Designing a small helical binder for CutA

A glutamate sits on one of the target's helices, a single turn from an arginine and beside a patch rich in alanines. The target is the cation tolerance protein CutA from Nitrospirota, and our binder is an 83-residue miniprotein. Every structure and binding outcome here is predicted, and none is measured.

Here is the target: MKKVSTKVLIIMVTTASQKEAVRIGEEMVNAKLAACANVIPKIQSIYRWKGKTVKAREALLILKSTERGYHALEKAIKAMHTYEIPEIMAISVKEGLDQYMKWVRSEMHI

And here is our starting binder: GKATPEQRRTLRRYRRQLEGVLERQLRRFAAGEDPARVSEESHAEGTRIAKRFFKWARKQPETDEFRRLRTEIVLVYVEILRN

Structure prediction before any mutation:
């Protein structure tokens, strides 16, 4: 098993609906694959697909997790997600309130 | 609210399938099989079962009991992925 850091990540996941975002967020927190989930219930997505510009109303799920937990998180979200190729992207947190960052790590179970 | 008897039967079936994957995964580790191969094969089988389960589950009326039992199944799947 590879050693990876406990660096805090923000994971962005686009879902077809608020209901899906809440469902995935709840399960990731309950499984301790994320410390926290925030849901933005309505976003306007604009993207290229099969040569055409597509517009869709979606939701945005934001998770706080760690590098150590990322790959299990990604696989679980992909299995739960209704899209075949879901938007799942991680951003490393360079700086944050130290007490909050420690809390995120303490809520993770890896 | 309560899950229906049909929902509970289906939930138990998926849970048993995933628990079987986890149990075999742990036995294969204990038997000294290559850890990378054990993980790869167990993750793939667990994911195939989990995808079928989630496709079925998202079509179900969600009562408090249903959600709780679904979370229990997710926890088994996550345990497979962590190994």
């Amino acid at each position: 098993m590879k050693k990876v850091s406990t660096k805090v990540l923000i994971i962005m996941v686009t879902t077809a609906s608020q209901k899906e975002a809440v469902r995935i967020g709840e399960e990731m927190v309950n499984a301790k694959l994320a410390a926290c989930a925030n849901v933005i219930p309505k976003i306007q997505s604009i993207y290229r697909w099969k040569g055409k510009t597509v517009k869709a109303r979606e939701a945005l799920l934001i998770l706080k997790s760690t590098e150590r937990g990322y790959h299990a998180l990604e696989k679980a979200i992909k299995a739960m997600h209704t899209y075949e190729i879901p938007e799942i992207m991680a951003i490393s947190v360079k700086e944050g309130l130290d007490q909050y960052m420690k809390w995120v790590r303490s809520e993770m179970h890896i | 609210g309560k899950a229906t008897p049909e929902q509970r039967r289906t939930l138990r079936r998926y849970r048993r399938q995933l628990e079987g994957v986890l149990e075999r995964q742990l036995r294969r580790f204990a038997a000294g099989e290559d850890p990378a191969r054990v993980s790869e094969e167990s993750h793939a089988e667990g994911t195939r079962i989990a995808k079928r389960f989630f496709k079925w589950a998202r079509k179900q009326p969600e009562t408090d009991e249903f959600r709780r039992l679904r979370t229990e199944i997710v926890l088994v799947y996550v345990e497979i992925l962590r190994n």

That glutamate is the target's Glu27. The binder's third helix lies across it, while its second helix meets the target around Ala79. Each variant makes its swaps in the binder, working from the best design so far.

1. We begin with serine in place of Arg58, and predicted binding is reduced. The arginine reaches from the second helix to the target's Thr82. Serine keeps no steady contact, probably because it is too short.

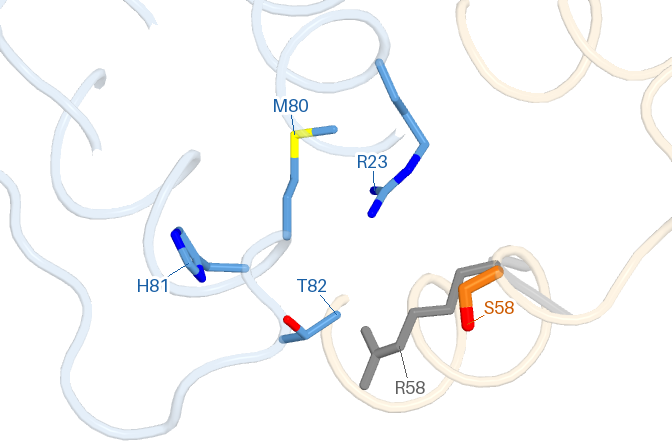
Serine in place of Arg58 near target Met80 and Thr82, with the old side chain gray, the new one orange and target residues blue. These views use one predicted model apiece and draw its polar contacts as dashes; a bond that most other predictions lack is treated as absent in the text.

2. Next come lysine in place of Arg70 and phenylalanine in place of Leu75, both on the third helix. The pair is predicted to be very harmful. Arg70 ordinarily forms a salt bridge with target Glu27, and Leu75 rests on target Ala31. This variant cannot be placed confidently, and we cannot separate the swaps' effects.

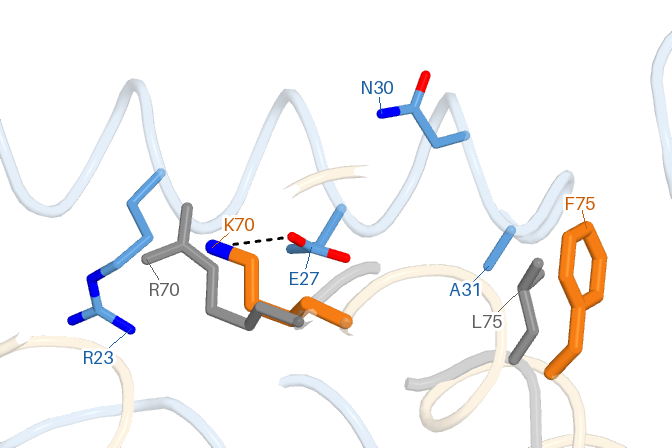
Lysine in place of Arg70 and phenylalanine in place of Leu75, near target Glu27 and Ala31.

3. With isoleucine in place of Val78, predicted binding is reduced. Either side chain touches target Leu33, but the binder's Leu81 loses target Ala76, and its Arg82 loses a hydrogen bond to the backbone of target Lys32. The extra bulk may nudge the end of the third helix away.

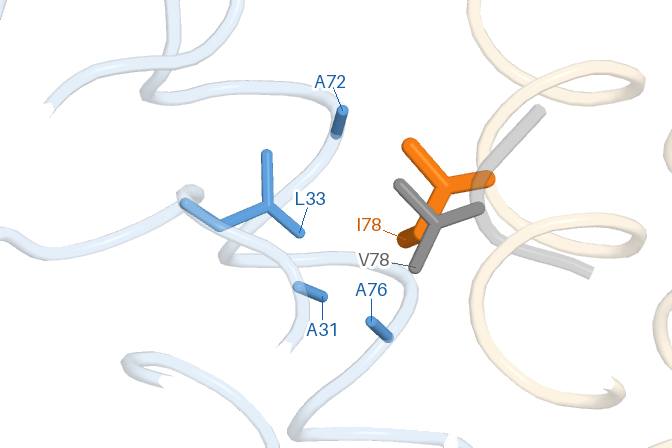
Isoleucine in place of Val78, near target Leu33 and Ala76.

4. Valine in place of Thr71 sharply reduces predicted binding. This third-helix threonine hydrogen-bonds to target Glu27 and lies against Asn30; with valine, no reliable arrangement emerges. The side chains are similar in size, so the missing hydroxyl is the likely cause.

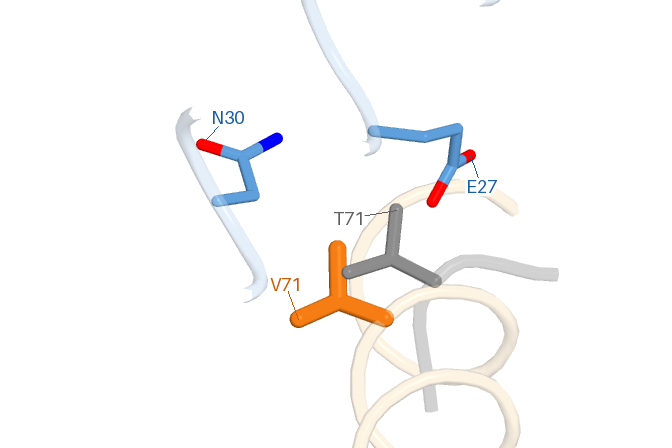
Valine in place of Thr71, beside target Glu27 and Asn30.

5. Now take alanine in place of Leu75. Predicted binding is improved, and this becomes the best design so far. Leucine touches target Ala31 while alanine has no lasting partner, so the contacts don't explain the gain. Perhaps a large greasy group is poorly suited here.

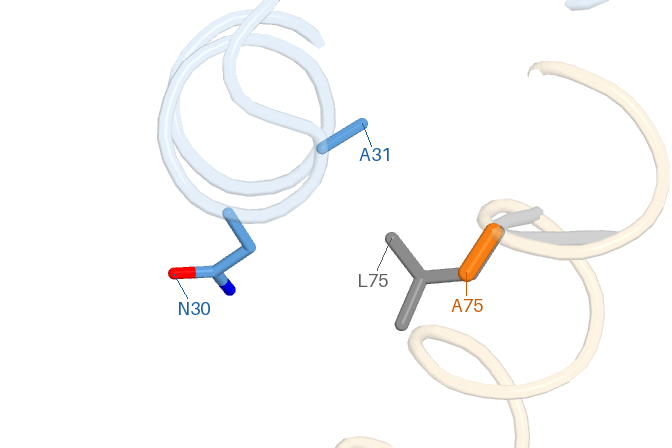
Alanine in place of Leu75, beside target Asn30 and Ala31.

6. Leucine in place of Arg82, at the end of the third helix, leaves predicted binding essentially unchanged. Arginine hydrogen-bonds to the target backbone at Ala31 and Lys32 and touches Ile110, whereas leucine leans on target His109. It looks like an even trade, and we keep the previous design.

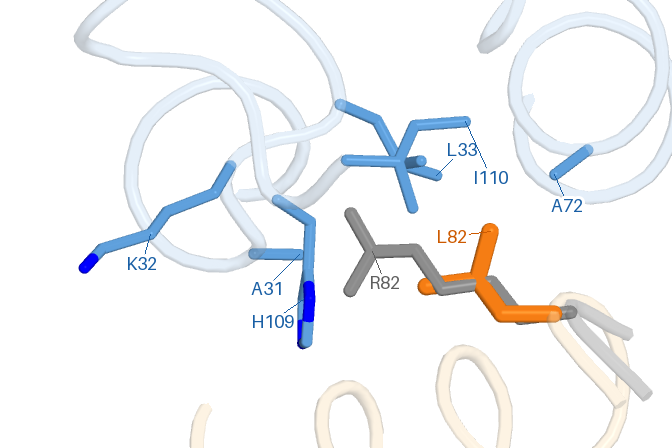
Leucine in place of Arg82, among target Ala31, Lys32, His109 and Ile110.

7. Glutamate in place of His43, together with lysine in place of Val74, is predicted to be very harmful. His43 normally hydrogen-bonds to target Lys75, and Val74 sits against target Glu27. The new charges look complementary on paper, yet the model finds no convincing fit. Either swap could be responsible.

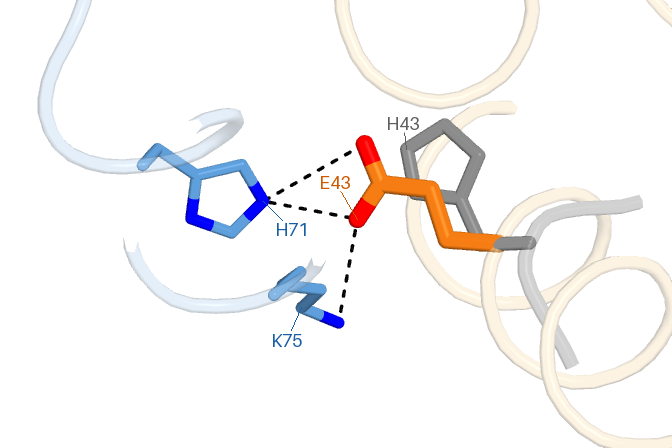
Glutamate in place of His43, near target His71 and Lys75.

8. What about lysine in place of Arg70 on its own? Predicted binding is greatly reduced. Lysine keeps the salt bridge to target Glu27 but no longer lies against Arg23. The binder's Thr71 also loses target Glu27 and Asn30, and its Val74 loses Glu27. Arginine's longer reach and flat, branched tip seem to organize this region in a way that charge alone cannot.

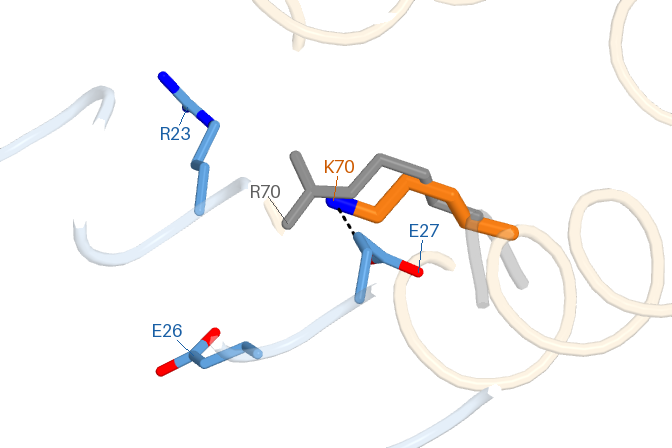
Lysine in place of Arg70, near target Arg23 and Glu27.

9. We pair glycine in place of Ala57 with leucine in place of Arg82, and predicted binding is improved. Both carry forward. Leu82 trades arginine's backbone hydrogen bonds for a seat among target Ala72, His109 and Ile110. Binder position 57 has no steady contact before or after, but neighboring Arg58 now meets target Arg23, despite their like charges, and hydrogen-bonds to the backbone of Met80. Since the leucine alone is predicted to be harmless but no help, glycine may let the second helix adjust, possibly in concert with it.

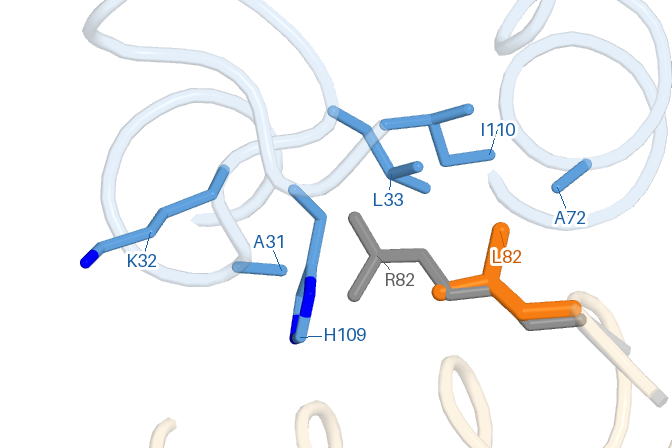
Leucine in place of Arg82, among target Ala72, His109 and Ile110.

10. Methionine in place of Phe54, on the second helix, is predicted to be harmful. The ring covers target Ala79 and Met80, while methionine holds only Met80, and the binder's Leu82 slips off target Ala72. A broad, rigid side chain probably seats the binder better.

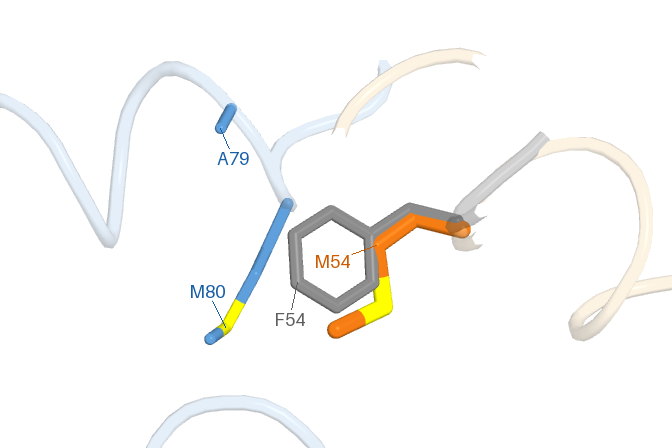
Methionine in place of Phe54, beside target Ala79 and Met80.

11. This variant has tyrosine in place of Phe54 and alanine in place of Arg70. Predicted binding is steeply reduced. Tyrosine preserves the ring's contacts, but alanine gives up target Arg23 and Glu27. The binder's Thr71 loses its hydrogen bond and its Arg58 stops resting on target Arg23, although its Arg67 gains a salt bridge to target Glu26. Suspicion falls on the alanine, but neither swap is tested alone.

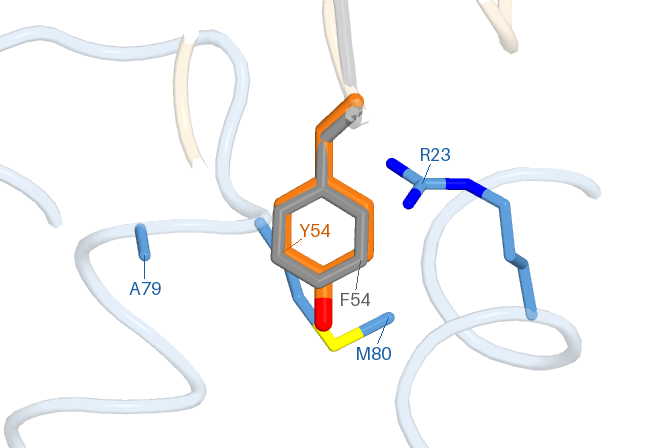
Tyrosine in place of Phe54, near target Arg23, Ala79 and Met80.

12. With glutamine in place of Arg70, predicted binding is reduced. Glutamine hydrogen-bonds to target Arg23, which gains a salt bridge with the binder's Glu62 and parts from its Arg58. That apparently cannot make up for the lost salt bridge to target Glu27.

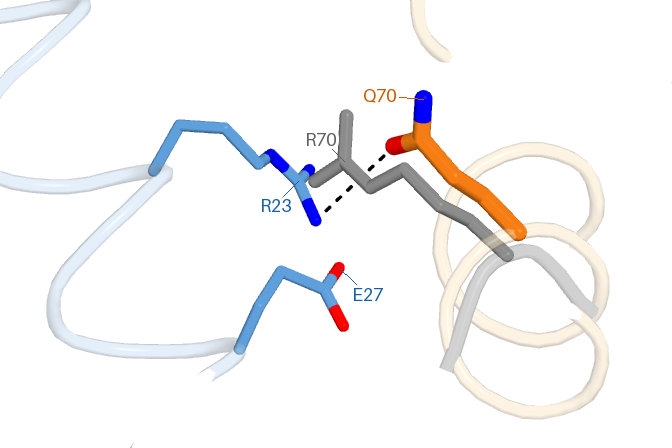
Glutamine in place of Arg70, beside target Arg23 and Glu27.

13. Tyrosine in place of His43 comes with histidine in place of Leu81, and predicted binding is greatly reduced. His43 normally bonds to target Lys75, while Leu81 nestles among target Ala72, Lys75 and Ala76. A polar ring may suit that patch poorly, or tyrosine may crowd its neighbors; without a trustworthy modelled complex, we cannot tell.

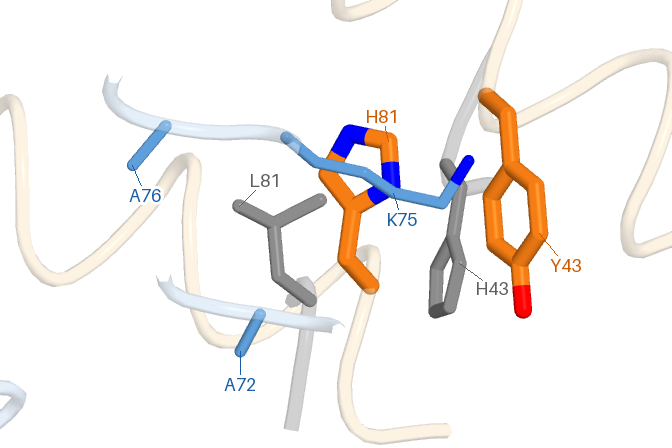
Histidine in place of Leu81 and tyrosine in place of His43, near target Ala72, Lys75 and Ala76.

14. On the second helix, valine in place of Thr47 is predicted to be very harmful. Threonine only grazes target Ala79, and valine has no stable contact. The binder's Tyr77 gains a hydrogen bond to the backbone of target Lys75, while its Leu82 loses target Ala72. These shifts don't readily explain so large an effect.

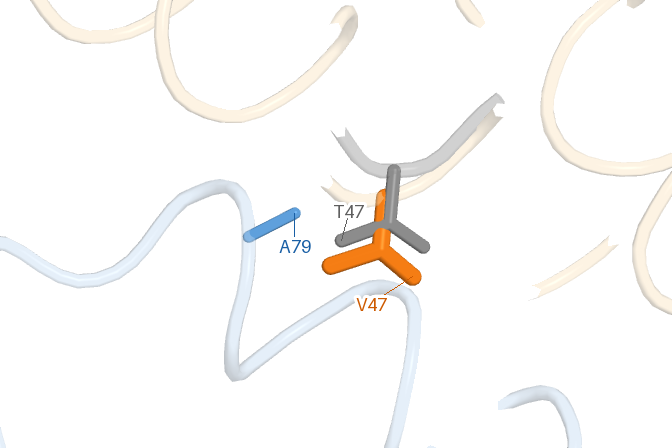
Valine in place of Thr47, near target Ala79.

15. Consider isoleucine in place of Phe54. Predicted binding is sharply reduced, and the binder's position becomes uncertain. Like methionine, isoleucine is hydrophobic but lacks the flat ring that spans target Ala79 and Met80, so shape appears to matter.

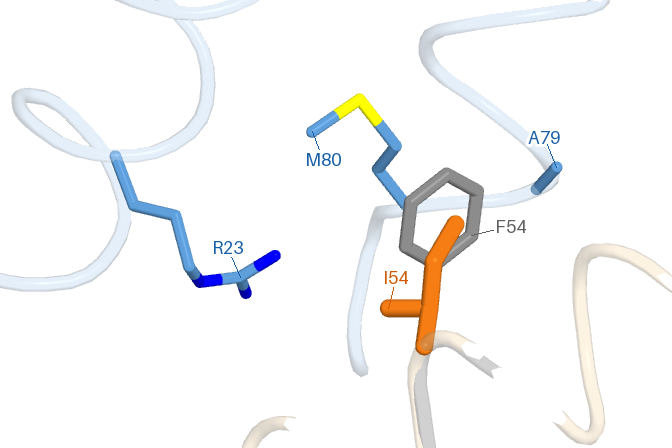
Isoleucine in place of Phe54, near target Ala79 and Met80.

16. Tyrosine in place of Arg58 reduces predicted binding. The ring still touches target Arg23, but the contact with Thr82 and the hydrogen bond to the Met80 backbone disappear. Arginine's flexible reach seems to offer something neither serine nor tyrosine supplies.

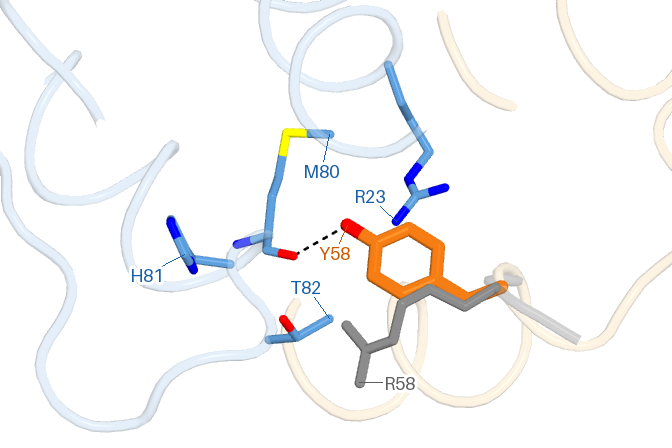
Tyrosine in place of Arg58, among target Arg23, Met80 and Thr82.

17. Lysine in place of the binder's Ala75 is predicted to be helpful, and we keep it. Lysine rests on target Ala31, which alanine does not hold. Leucine also reaches Ala31, so the advantage may lie in combining a hydrocarbon stem with a charged tip that is comfortable in water.

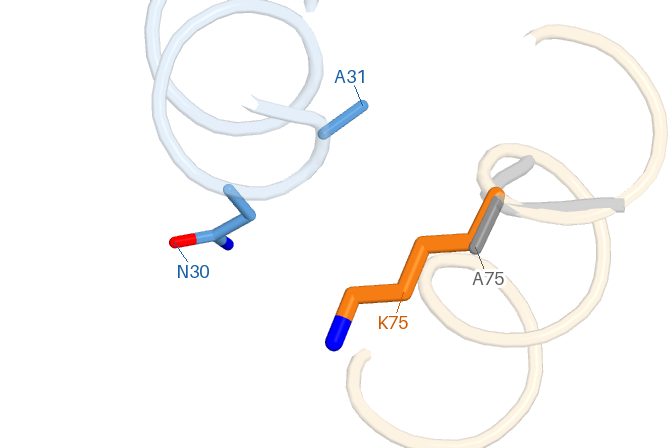
Lysine in place of Ala75, beside target Asn30 and Ala31.

The best design overall is variant 17, with glycine in place of Ala57, lysine in place of Leu75 and leucine in place of Arg82. Its predicted binding is greatly improved over the start, and its interface is modelled with confidence.

Here is its sequence: GKATPEQRRTLRRYRRQLEGVLERQLRRFAAGEDPARVSEESHAEGTRIAKRFFKWGRKQPETDEFRRLRTEIVKVYVEILLN

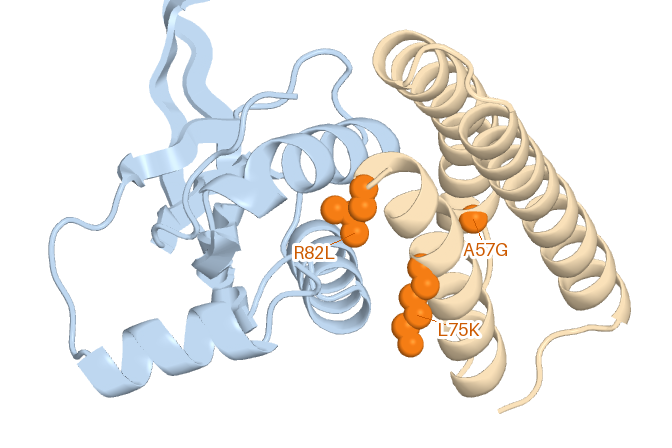
The whole final complex, with the target pale blue, the binder pale orange and side chains that differ from the start as orange spheres.

So what does CutA want from a binder? At target Glu27, the predictions favor a salt bridge from Arg70 and a hydroxyl from Thr71, with Val74 alongside. From target Ala79 to Thr82, they favor the ring of Phe54 and the reach of Arg58, with threonine retained at binder position 47. The binder's Tyr77, Val78 and Leu81 cover the alanine-rich patch, and its His43 bonds to target Lys75. Lysine is preferred at binder position 75, as is leucine at 82 when paired with glycine at 57.

The predictions argue against replacing the binder's arginine at 58 or 70, removing the ring at 54, enlarging the valine at 78, or dropping the hydroxyl at 47 or 71. On this surface, matching a side chain's charge or size is often not enough to preserve predicted binding.